# Interface changes in a nanobody designed against a Cro/C1-type HTH protein

Target, a Cro/C1-type HTH DNA-binding domain-containing protein from an unclassified Massilia: MKPNTEFPIVSGRRQVVLHVRTLMASRGIRSSAALQRMLISDGVQISNAQLLRIIDNKSLKVNMDVINGLLNVFQCSVHDLVGEEPAADLQPAANDPDAPPPE

Starting nanobody (VHH), the binder: QVKLEESGGGLVQAGRSLRLSCAASEHLFASIALGWFRQAPGKERESVAVIYTSTGRTSYADSVKGRFTISRDNAKKTLYLQMNSLKPEDTAVYYCAAQGLFGGRKISWGQGTQVTVSS

Computed backbone of the complex, before any changes:
């Protein structure tokens, strides 16, 4: 047993991430186009470009319909889908609650 | 089939550089985090460097900041650790690790590669 075998605890600034790429790999979904088709079949309208931004965690906004669709396509829990990672150390002012979100 | 395989360790003079590689299977490379840990004799295993795969952000232990760089090659499914300005205190077995999403975020470990830094 190794007493300190955990990845570092996120103790500073954090950001929400979606584990979409990891879930795609675990489910054998090999492309954004395949995931898009599955989401459209589940009633979620999304362009390939918007889906790619979500897969790469480049989108600051995600429609709840997309979140629901991802849960249903992946058959996973919300805790599997939604995670957190450290925010960038180089821009602590980017977390200013008065700053407008980037577009 | 090898899941995580480290290479590049060895004996190196203090002040020199060494690059470690870790070949990973496709599903382990798609883990939520990839990292390097090390364990010196008589000490507990410690985190050295982590790359978070969703954003690509990295985190380093204070003792290695500015000297070590973690990186990955997605096409080769390979994780790297560039170790510059090596010190005798860096002597340890270095382990590649991948944190999966399922099974309680189970960590998969490589076999380890020895790095020995002579003064």
């Amino acid at each position: 047993m190794k007493p300190n075998t955990e990845f570092p605890i996120v103790s500073g600034r954090r950001q929400v991430v979606l584990h979409v790429r990891t879930l795609m790999a675990s489910r054998g979904i090999r492309s954004s186009a395949a995931l898009q088709r599955m989401l459209i079949s589940d009633g979620v309208q999304i362009s390939n470009a918007q889906l790619l931004r979500i897969i790469d965690n480049k989108s600051l906004k995600v429609n709840m319909d997309v979140i629901n669709g991802l849960l249903n396509v992946f058959q996973c829990s919300v805790h599997d889908l939604v995670g957190e990672e450290p925010a960038a150390d180089l821009q602590p002012a980017a977390n200013d609650p008065d700053a407008p979100p980037p577009e | 089939q090898v899941k995580l395989e480290e290479s590049g360790g060895g004996l190196v003079q203090a002040g020199r550089s060494l690059r470690l590689s870790c070949a990973a299977s496709e599903h382990l490379f798609a883990s939520i985090a990839l990292g390097w840990f090390r364990q010196a004799p008589g000490k507990e295993r410690e985190s050295v460097a982590v790359i978070y795969t969703s954003t690509g952000r990295t985190s380093y232990a204070d003792s290695v900041k500015g000297r070590f760089t973690i990186s990955r090659d997605n096409a080769k499914k390979t994780l790297y650790l560039q170790m510059n300005s090596l010190k005798p205190e860096d002597t340890a077995v270095y382990y590649c690790a991948a944190q999966g999403l399922f099974g309680g975020r189970k960590i998969s470990w490589g076999q380890g590669t020895q790095v020995t830094v002579s003064s």

The site on the target comprised helical residues (including Arg21 to Leu23, Ala25 to Arg27, His79 and Asp80), strand residues (including Gln15, Val17, Glu85 and Pro86) and loop residues (including Asn4 to Pro8, His19 and Asn57). In the starting complex, the binder's CDR1 lay near target Thr22, CDR2 near Glu85 and CDR3 near Asp80, while all three loops and the framework met Phe7.

All structures and binding outcomes were predictions from a modelled interface, not measurements. Each round was compared with the parent, the best design up to that point. Changes always refer to the binder, and numbering runs sequentially along each chain rather than by an antibody scheme.

## Round 1: S54A and I107T

Ser54 in CDR2 packed against target Val17 and hydrogen-bonded to Glu85 through both backbone and side chain. Ile107 in CDR3 touched target Glu6 and Phe7. The S54A/I107T variant showed better predicted binding and became the parent.

Ala54 retained the Val17 contact and the backbone bond, Thr107 touched only Phe7, and binder Thr55 gained packing against target Glu85. The serine hydroxyl therefore seemed dispensable, although neither change could be credited separately.

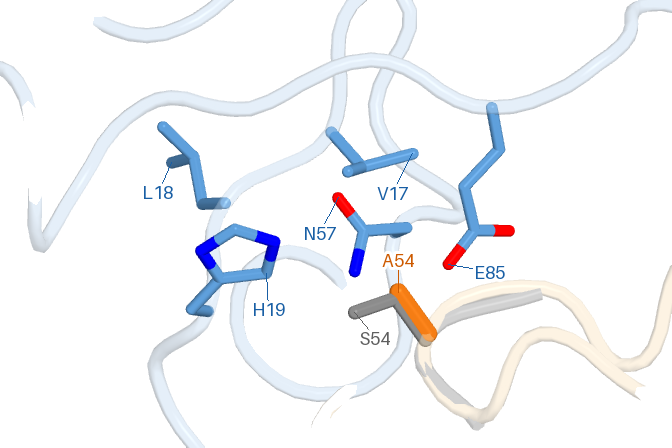
S54A near target Val17, Asn57 and Glu85, with the old side chain gray, the new one orange and target residues blue. In every panel, a dashed line is a polar contact in that particular model; some don't hold up in repeat predictions, and the text doesn't count them.

## Round 2: F29D and S31Y

In CDR1, Phe29 had no stable contact with the target, and Ser31 only grazed its Thr22. The F29D/S31Y variant was predicted to bind better and was carried forward.

Asp29 packed against target Arg21 and made a backbone hydrogen bond to Thr22, while Tyr31 remained peripheral. Binder Ala54 gained a backbone bond to target Asn57, and the backbone bonds of binder Ala30 and Thr55 were lost. An acidic residue may have suited the positive Arg21, but its contribution was not isolated.

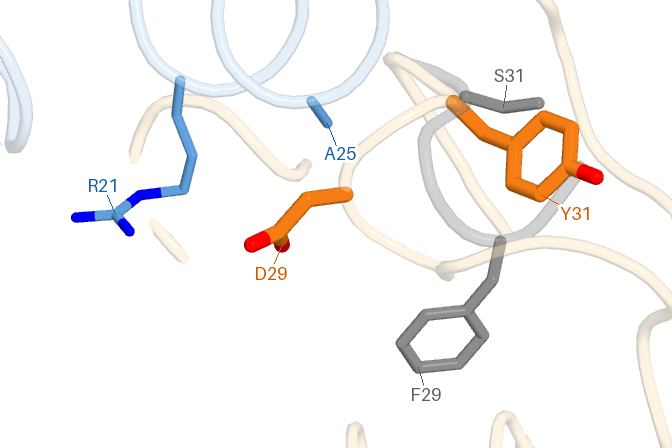
F29D and S31Y with target Arg21 and Ala25, the old binder superposed on the new pose.

## Round 3: I32S

Ile32 in CDR1 rested on target His19 and Thr22. The model gave reason to expect that I32S weakened binding, and the parent was kept.

Ser32 only brushed those residues, probably because it was too small to fill the space occupied by a branched side chain.

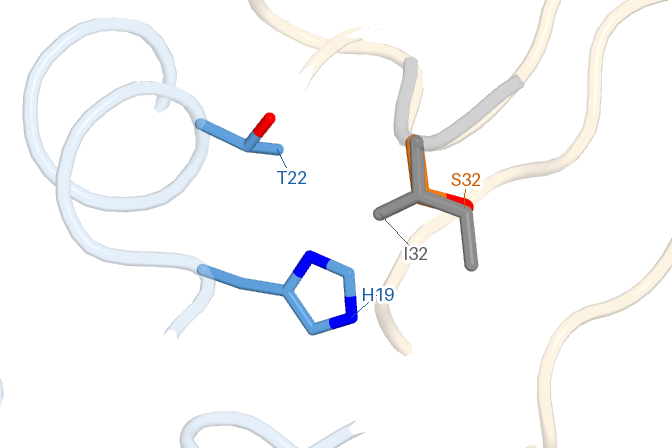
I32S beside target His19 and Thr22.

## Round 4: V50A and F102V

Val50 in CDR2 contacted target Phe7, and Phe102 in CDR3 lay against target Leu23 and Asp80. The V50A/F102V variant showed essentially unchanged predicted binding and was not adopted.

Ala50 still reached target Phe7, although binder Thr107 no longer did, and Val102 merely skimmed target Arg27. The aromatic ring at 102 appeared nonessential, at least in this pairing.

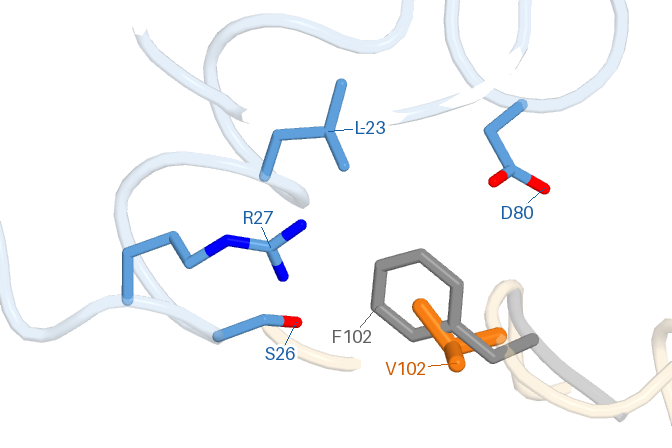
F102V with target Leu23, Ser26, Arg27 and Asp80.

## Round 5: I32T and R57M

Ile32 packed against target His19 and Thr22, and Arg57 in CDR2 against target Ala88. The I32T/R57M variant was predicted to bind about equally well, so the parent stood.

Thr32 held on to target His19, and Met57 settled against Pro86 and Ala87. Elsewhere, backbone bonds were exchanged and binder Phe102 lost its packing. Threonine, branched like isoleucine, may have preserved shape that serine could not, though compensation by Met57 was possible.

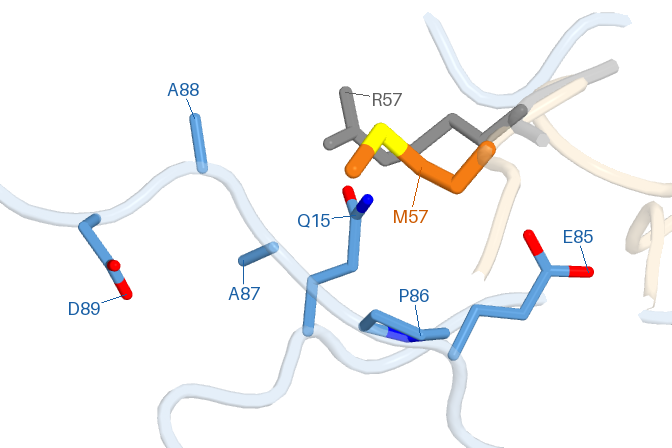
R57M near target Gln15 and the stretch from Glu85 to Asp89.

## Round 6: Y31I

Tyr31 in CDR1 made only marginal contact with target Thr22. Y31I was expected to make binding neither stronger nor weaker and was not retained.

Ile31 was equally marginal, consistent with a position at the rim. New contacts from binder Phe37 to target Pro8 and from binder Arg105 to the target Val82 backbone brought no evident benefit.

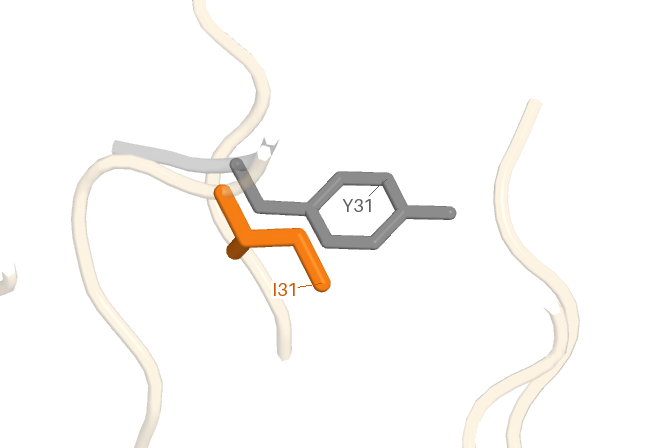
Y31I, with no target residue close enough to be drawn.

## Round 7: G35V and F102K

Gly35 in CDR1 scarcely reached target Phe7, while Phe102 packed against target Leu23 and Asp80. The G35V/F102K variant showed poorer predicted binding and was discarded.

Val35 contacted target Phe7, but binder Val50 and Ala97 lost it. Lys102 traded packing for a backbone bond to target Asp80, and binder Arg105 lost its bond to target His79. Crowding around Phe7 or the loss of a nonpolar residue at 102 could have been responsible.

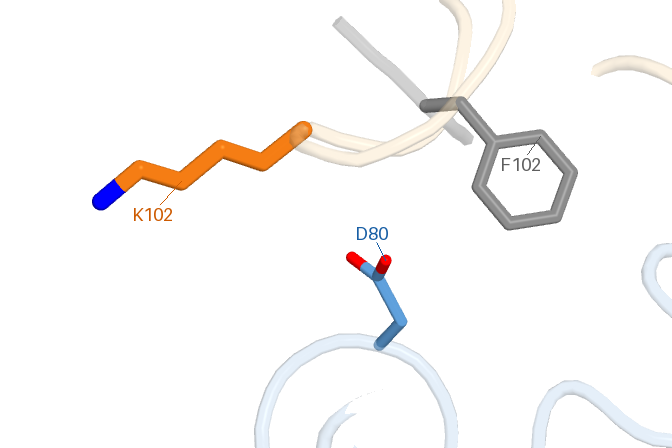
F102K near target Asp80, the old binder superposed on the new pose.

## Round 8: G35D and R105L

Gly35 lay just within reach of target Phe7, and Arg105 in CDR3 hydrogen-bonded to the backbone of target His79. The G35D/R105L variant was predicted to bind far worse, leaving the parent in place.

The pose shifted. Asp35 pressed against target Phe7, binder Ala33 and Val50 lost that ring, and Leu105 found no lasting partner. Placing a carboxylate in a nonpolar pocket was a plausible cost, although the changes were not separated.

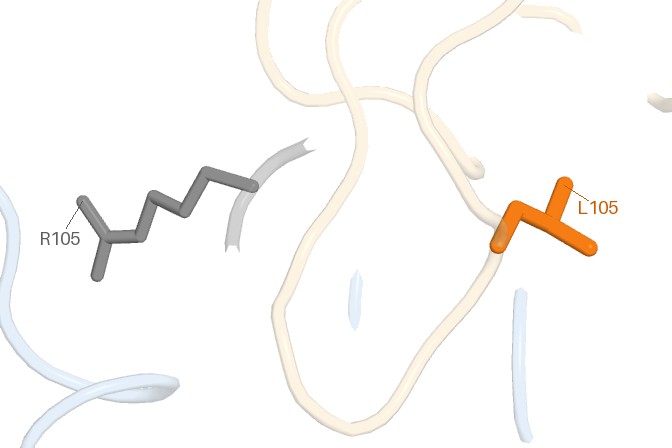
R105L, the old binder superposed on the new pose, with no target residue close enough to be drawn.

## Round 9: I32N and R105W

Ile32 covered target His19 and Thr22, and Arg105 bonded to the target His79 backbone. The model suggested that I32N with R105W made binding far weaker, and the pair was dropped.

No reliable pose emerged, so new contacts could not be assigned. Asparagine may have fitted the isoleucine's place poorly, or tryptophan may have been too bulky.

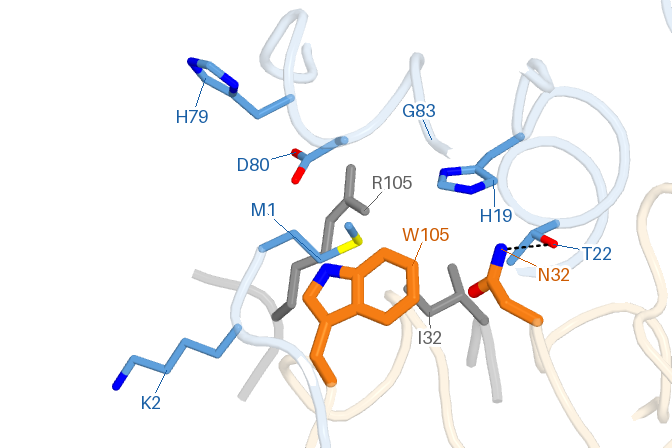
I32N and R105W with target residues including His19, Thr22, His79 and Asp80.

## Round 10: L101S

Leu101 in CDR3 nestled among target His19, Thr22, Leu23 and Asp80. The L101S variant showed much poorer predicted binding and was set aside.

Ser101 only grazed target Thr22, Ser26 and Asp80, and new packing of binder Phe102 on target Arg27 did not compensate. Leucine probably acted as a hydrophobic anchor between helices, a role that a small polar residue could not fill.

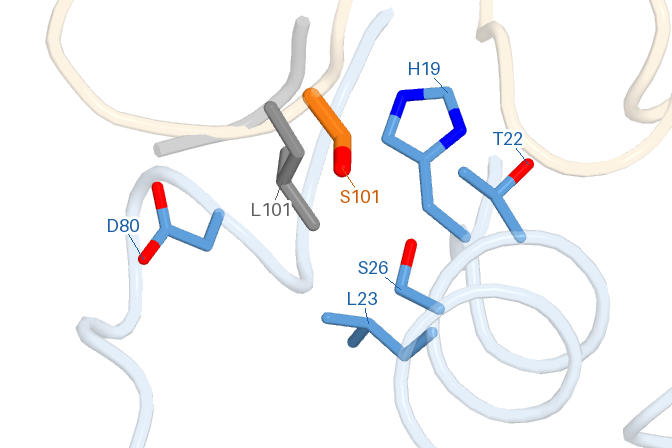
L101S among target His19, Thr22, Leu23, Ser26 and Asp80.

## Round 11: Y52K

Tyr52 in CDR2 lay against target Glu85 and Pro86. The Y52K variant was predicted to bind far worse and was not carried forward.

Lys52 touched target Glu85 but missed Pro86. Aromatic rings pack well against proline, and this fit apparently mattered more than an opposite charge beside the glutamate.

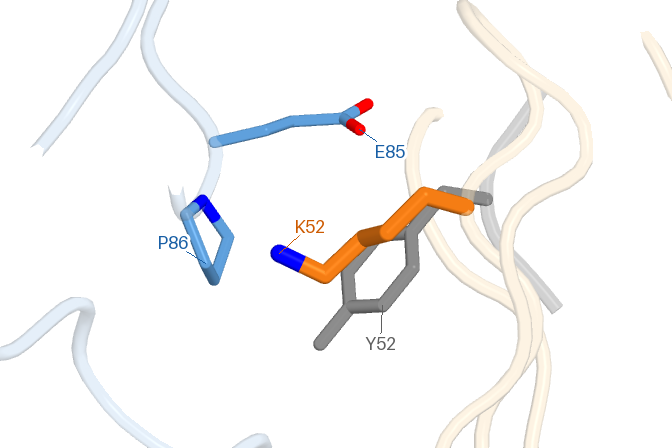
Y52K beside target Glu85 and Pro86.

## Round 12: Y52L and F102D

Tyr52 contacted target Glu85 and Pro86, and Phe102 contacted target Leu23 and Asp80. Together, Y52L and F102D were expected to weaken binding greatly, and the parent was kept.

Leu52, like lysine, failed to reach target Pro86. Asp102 hardly touched target Asp80, whose like charge may have repelled it, and binder Ser47 lost target Pro8. Either change could have accounted for the decline.

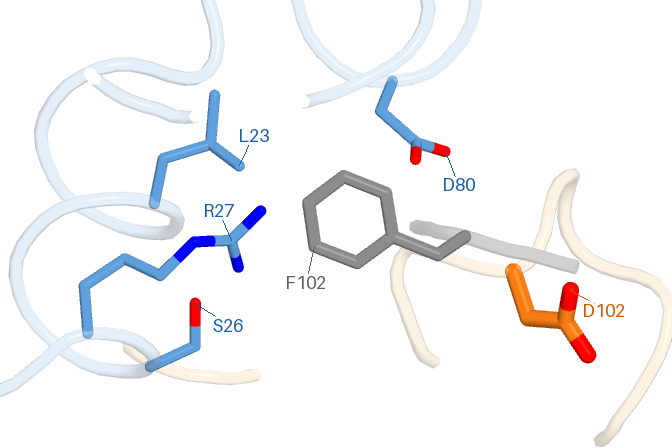
F102D with target Leu23, Ser26, Arg27 and Asp80.

## Round 13: A30L

Ala30 in CDR1 only brushed target Thr22 and Ala25. The A30L variant showed better predicted binding and became the parent.

Leu30 packed against target Ala25 and Ser26, with no contacts lost elsewhere. The longer nonpolar side chain probably covered helix surface that alanine had left open.

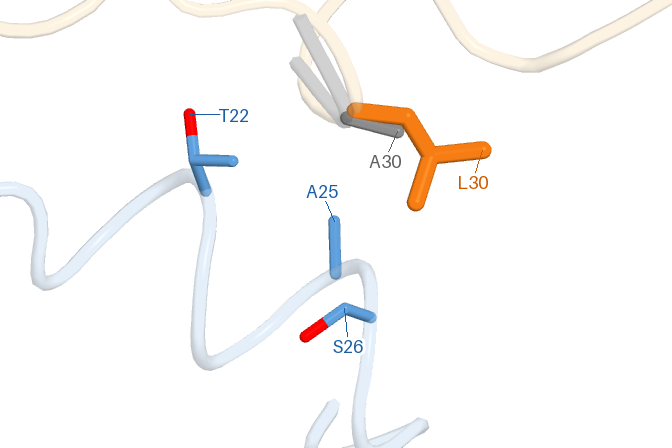
A30L beside target Thr22, Ala25 and Ser26.

## Round 14: A97Y and R105K

In CDR3, Ala97 touched target Phe7 and Arg105 bonded to the target His79 backbone. The A97Y/R105K variant was predicted to bind worse and was discarded.

The pose moved, and neither new residue made a stable contact. Binder Ala33 and Val50 lost target Phe7, while binder Phe102 and Gly103 gained backbone bonds to target Asp80. Tyrosine may have been too large for the space around Phe7, although it was not tested alone.

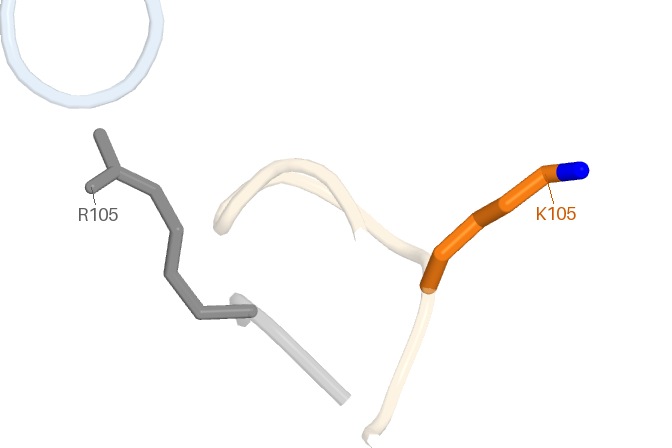
R105K, the old binder superposed on the new pose, with no target residue close enough to be drawn.

## Round 15: D29E and R57S

Asp29 packed against target Arg21 and made a backbone bond to Thr22. Arg57 hydrogen-bonded to target Gln15 and the Pro86 backbone and touched Ala88. The model indicated that D29E with R57S left binding about the same, and the parent stood.

Glu29 kept the backbone bond but lost target Arg21, while Ser57 kept both hydrogen bonds but lost target Ala88. The exact side-chain lengths seemed to matter little here.

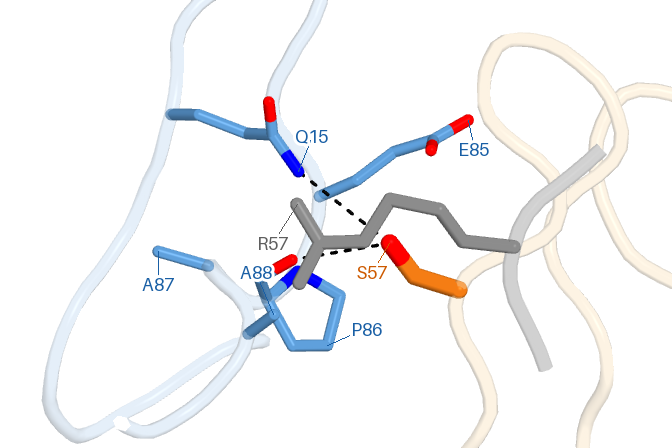
R57S near target Gln15, Pro86 and Ala88.

## Round 16: A54N and A98M

Ala54 contacted target Val17 and made a backbone bond to Asn57, and Ala98 in CDR3 skimmed target Phe7. The A54N/A98M variant showed little change in predicted binding and was not adopted.

Asn54 kept the backbone bond, packed against target His19 and added hydrogen bonds to Thr22 and the Arg21 backbone. Met98 remained marginal. The new bonds may only have repaid the cost of removing water from the amide.

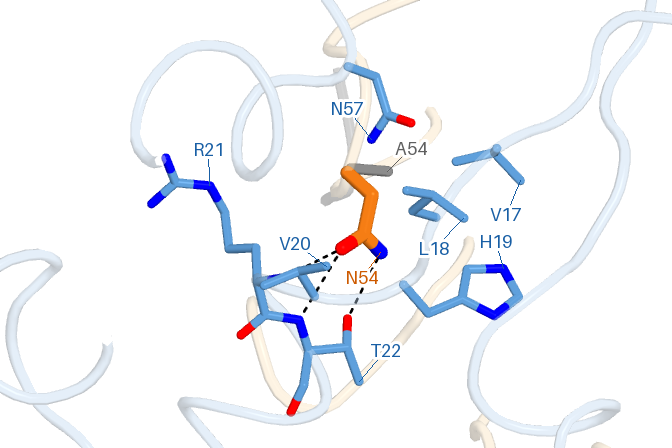
A54N near target Val17, His19, Arg21, Thr22 and Asn57.

## Round 17: Y31I

Y31I was repeated on the Leu30 parent, where Tyr31 still only grazed target Thr22. The variant was predicted to bind worse and was dropped.

Ile31 was again peripheral. Binder Thr53 lost target Arg21, while binder Ala54 and Arg105 gained bonds to target Glu85 and Val82, respectively. These contacts did not clearly explain the difference from round 6.

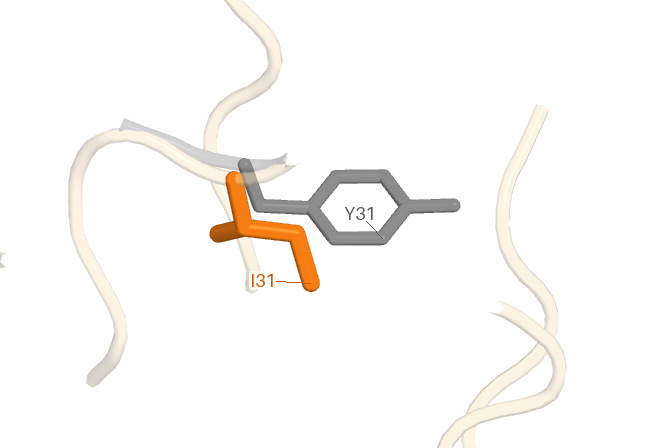
Y31I in the Leu30 parent, with no target residue near enough to be drawn.

## Round 18: R105G

Arg105 hydrogen-bonded to the backbone of target His79. R105G was expected to make binding neither stronger nor weaker, and the parent was retained.

Gly105 had no stable contact, so the bond appeared dispensable. This pointed toward the accompanying changes in rounds 8, 9 and 14, without excluding harm from the particular residues placed at 105.

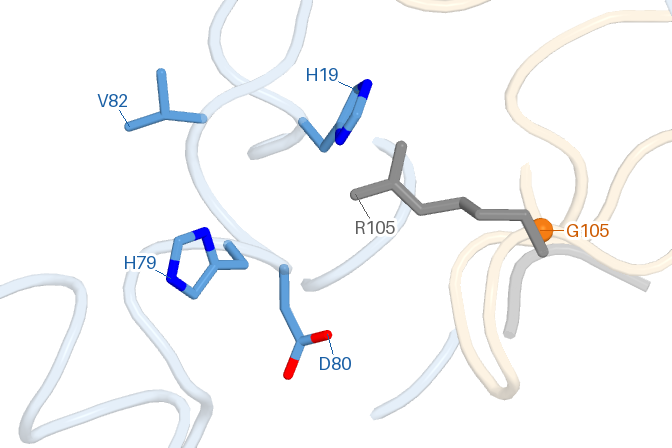
R105G near target His19, His79, Asp80 and Val82.

## Round 19: T53S and R57S

Thr53 in CDR2 packed against target Arg21, and Arg57 engaged target Gln15, Pro86 and Ala88. The T53S/R57S variant showed comparable predicted binding and was not adopted.

Ser53 left target Arg21 and only brushed Glu85, while Ser57 packed against Pro86 and bonded to its backbone. New contacts from binder Val50 and Tyr52 to target Pro8 and Val10 may have offset the losses.

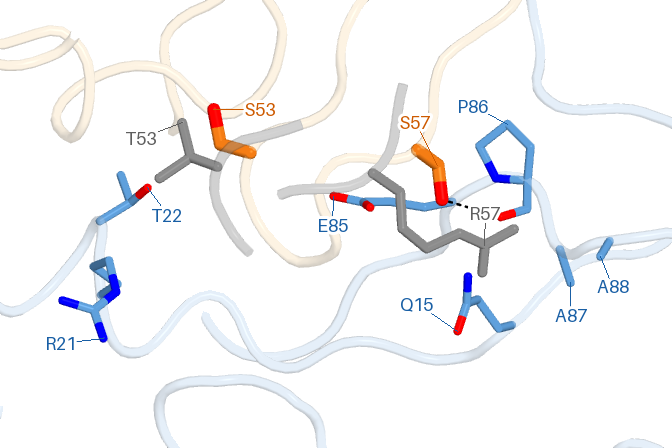
T53S and R57S with target Gln15, Arg21, Glu85 and Pro86.

## Final design

The best design, from round 13, carried F29D, A30L, S31Y, S54A and I107T. It had a confidently modelled interface and was predicted to bind far better than the starting nanobody.

Final sequence: QVKLEESGGGLVQAGRSLRLSCAASEHLDLYIALGWFRQAPGKERESVAVIYTATGRTSYADSVKGRFTISRDNAKKTLYLQMNSLKPEDTAVYYCAAQGLFGGRKTSWGQGTQVTVSS

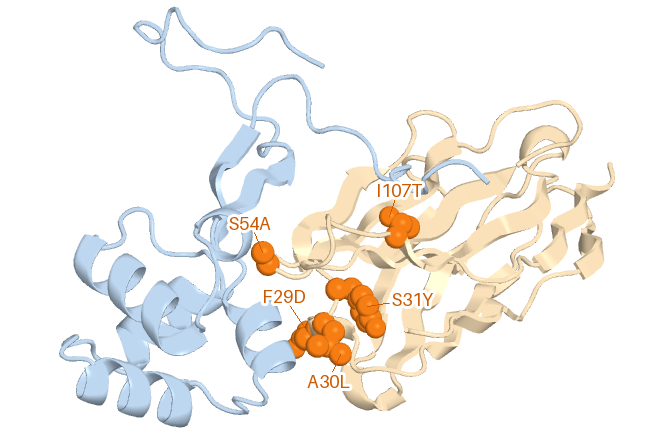
The final complex, with the target pale blue, the binder pale orange and side chains differing from the start as orange spheres.

## What the predictions favored

The predictions favored close packing by binder Leu101 against target His19, Thr22, Leu23 and Asp80, and by an aromatic ring at binder position 52 against target Glu85 and Pro86. Along the target helix, they favored a branched residue at binder position 32 and a larger nonpolar one, leucine, at 30. Asp29, Tyr31, Ala54 and Thr107 were worth retaining in the binder, although each arrived as part of a pair.

Target Phe7 appeared best accommodated with small residues at binder positions 35 and 97. Paired changes argued tentatively against bulk or charge there, and against charge at 102. Binder position 57 tolerated varied side chains, and 105 tolerated glycine. Overall, the models favored preserving the nonpolar and aromatic fit over adding hydrogen bonds or charges.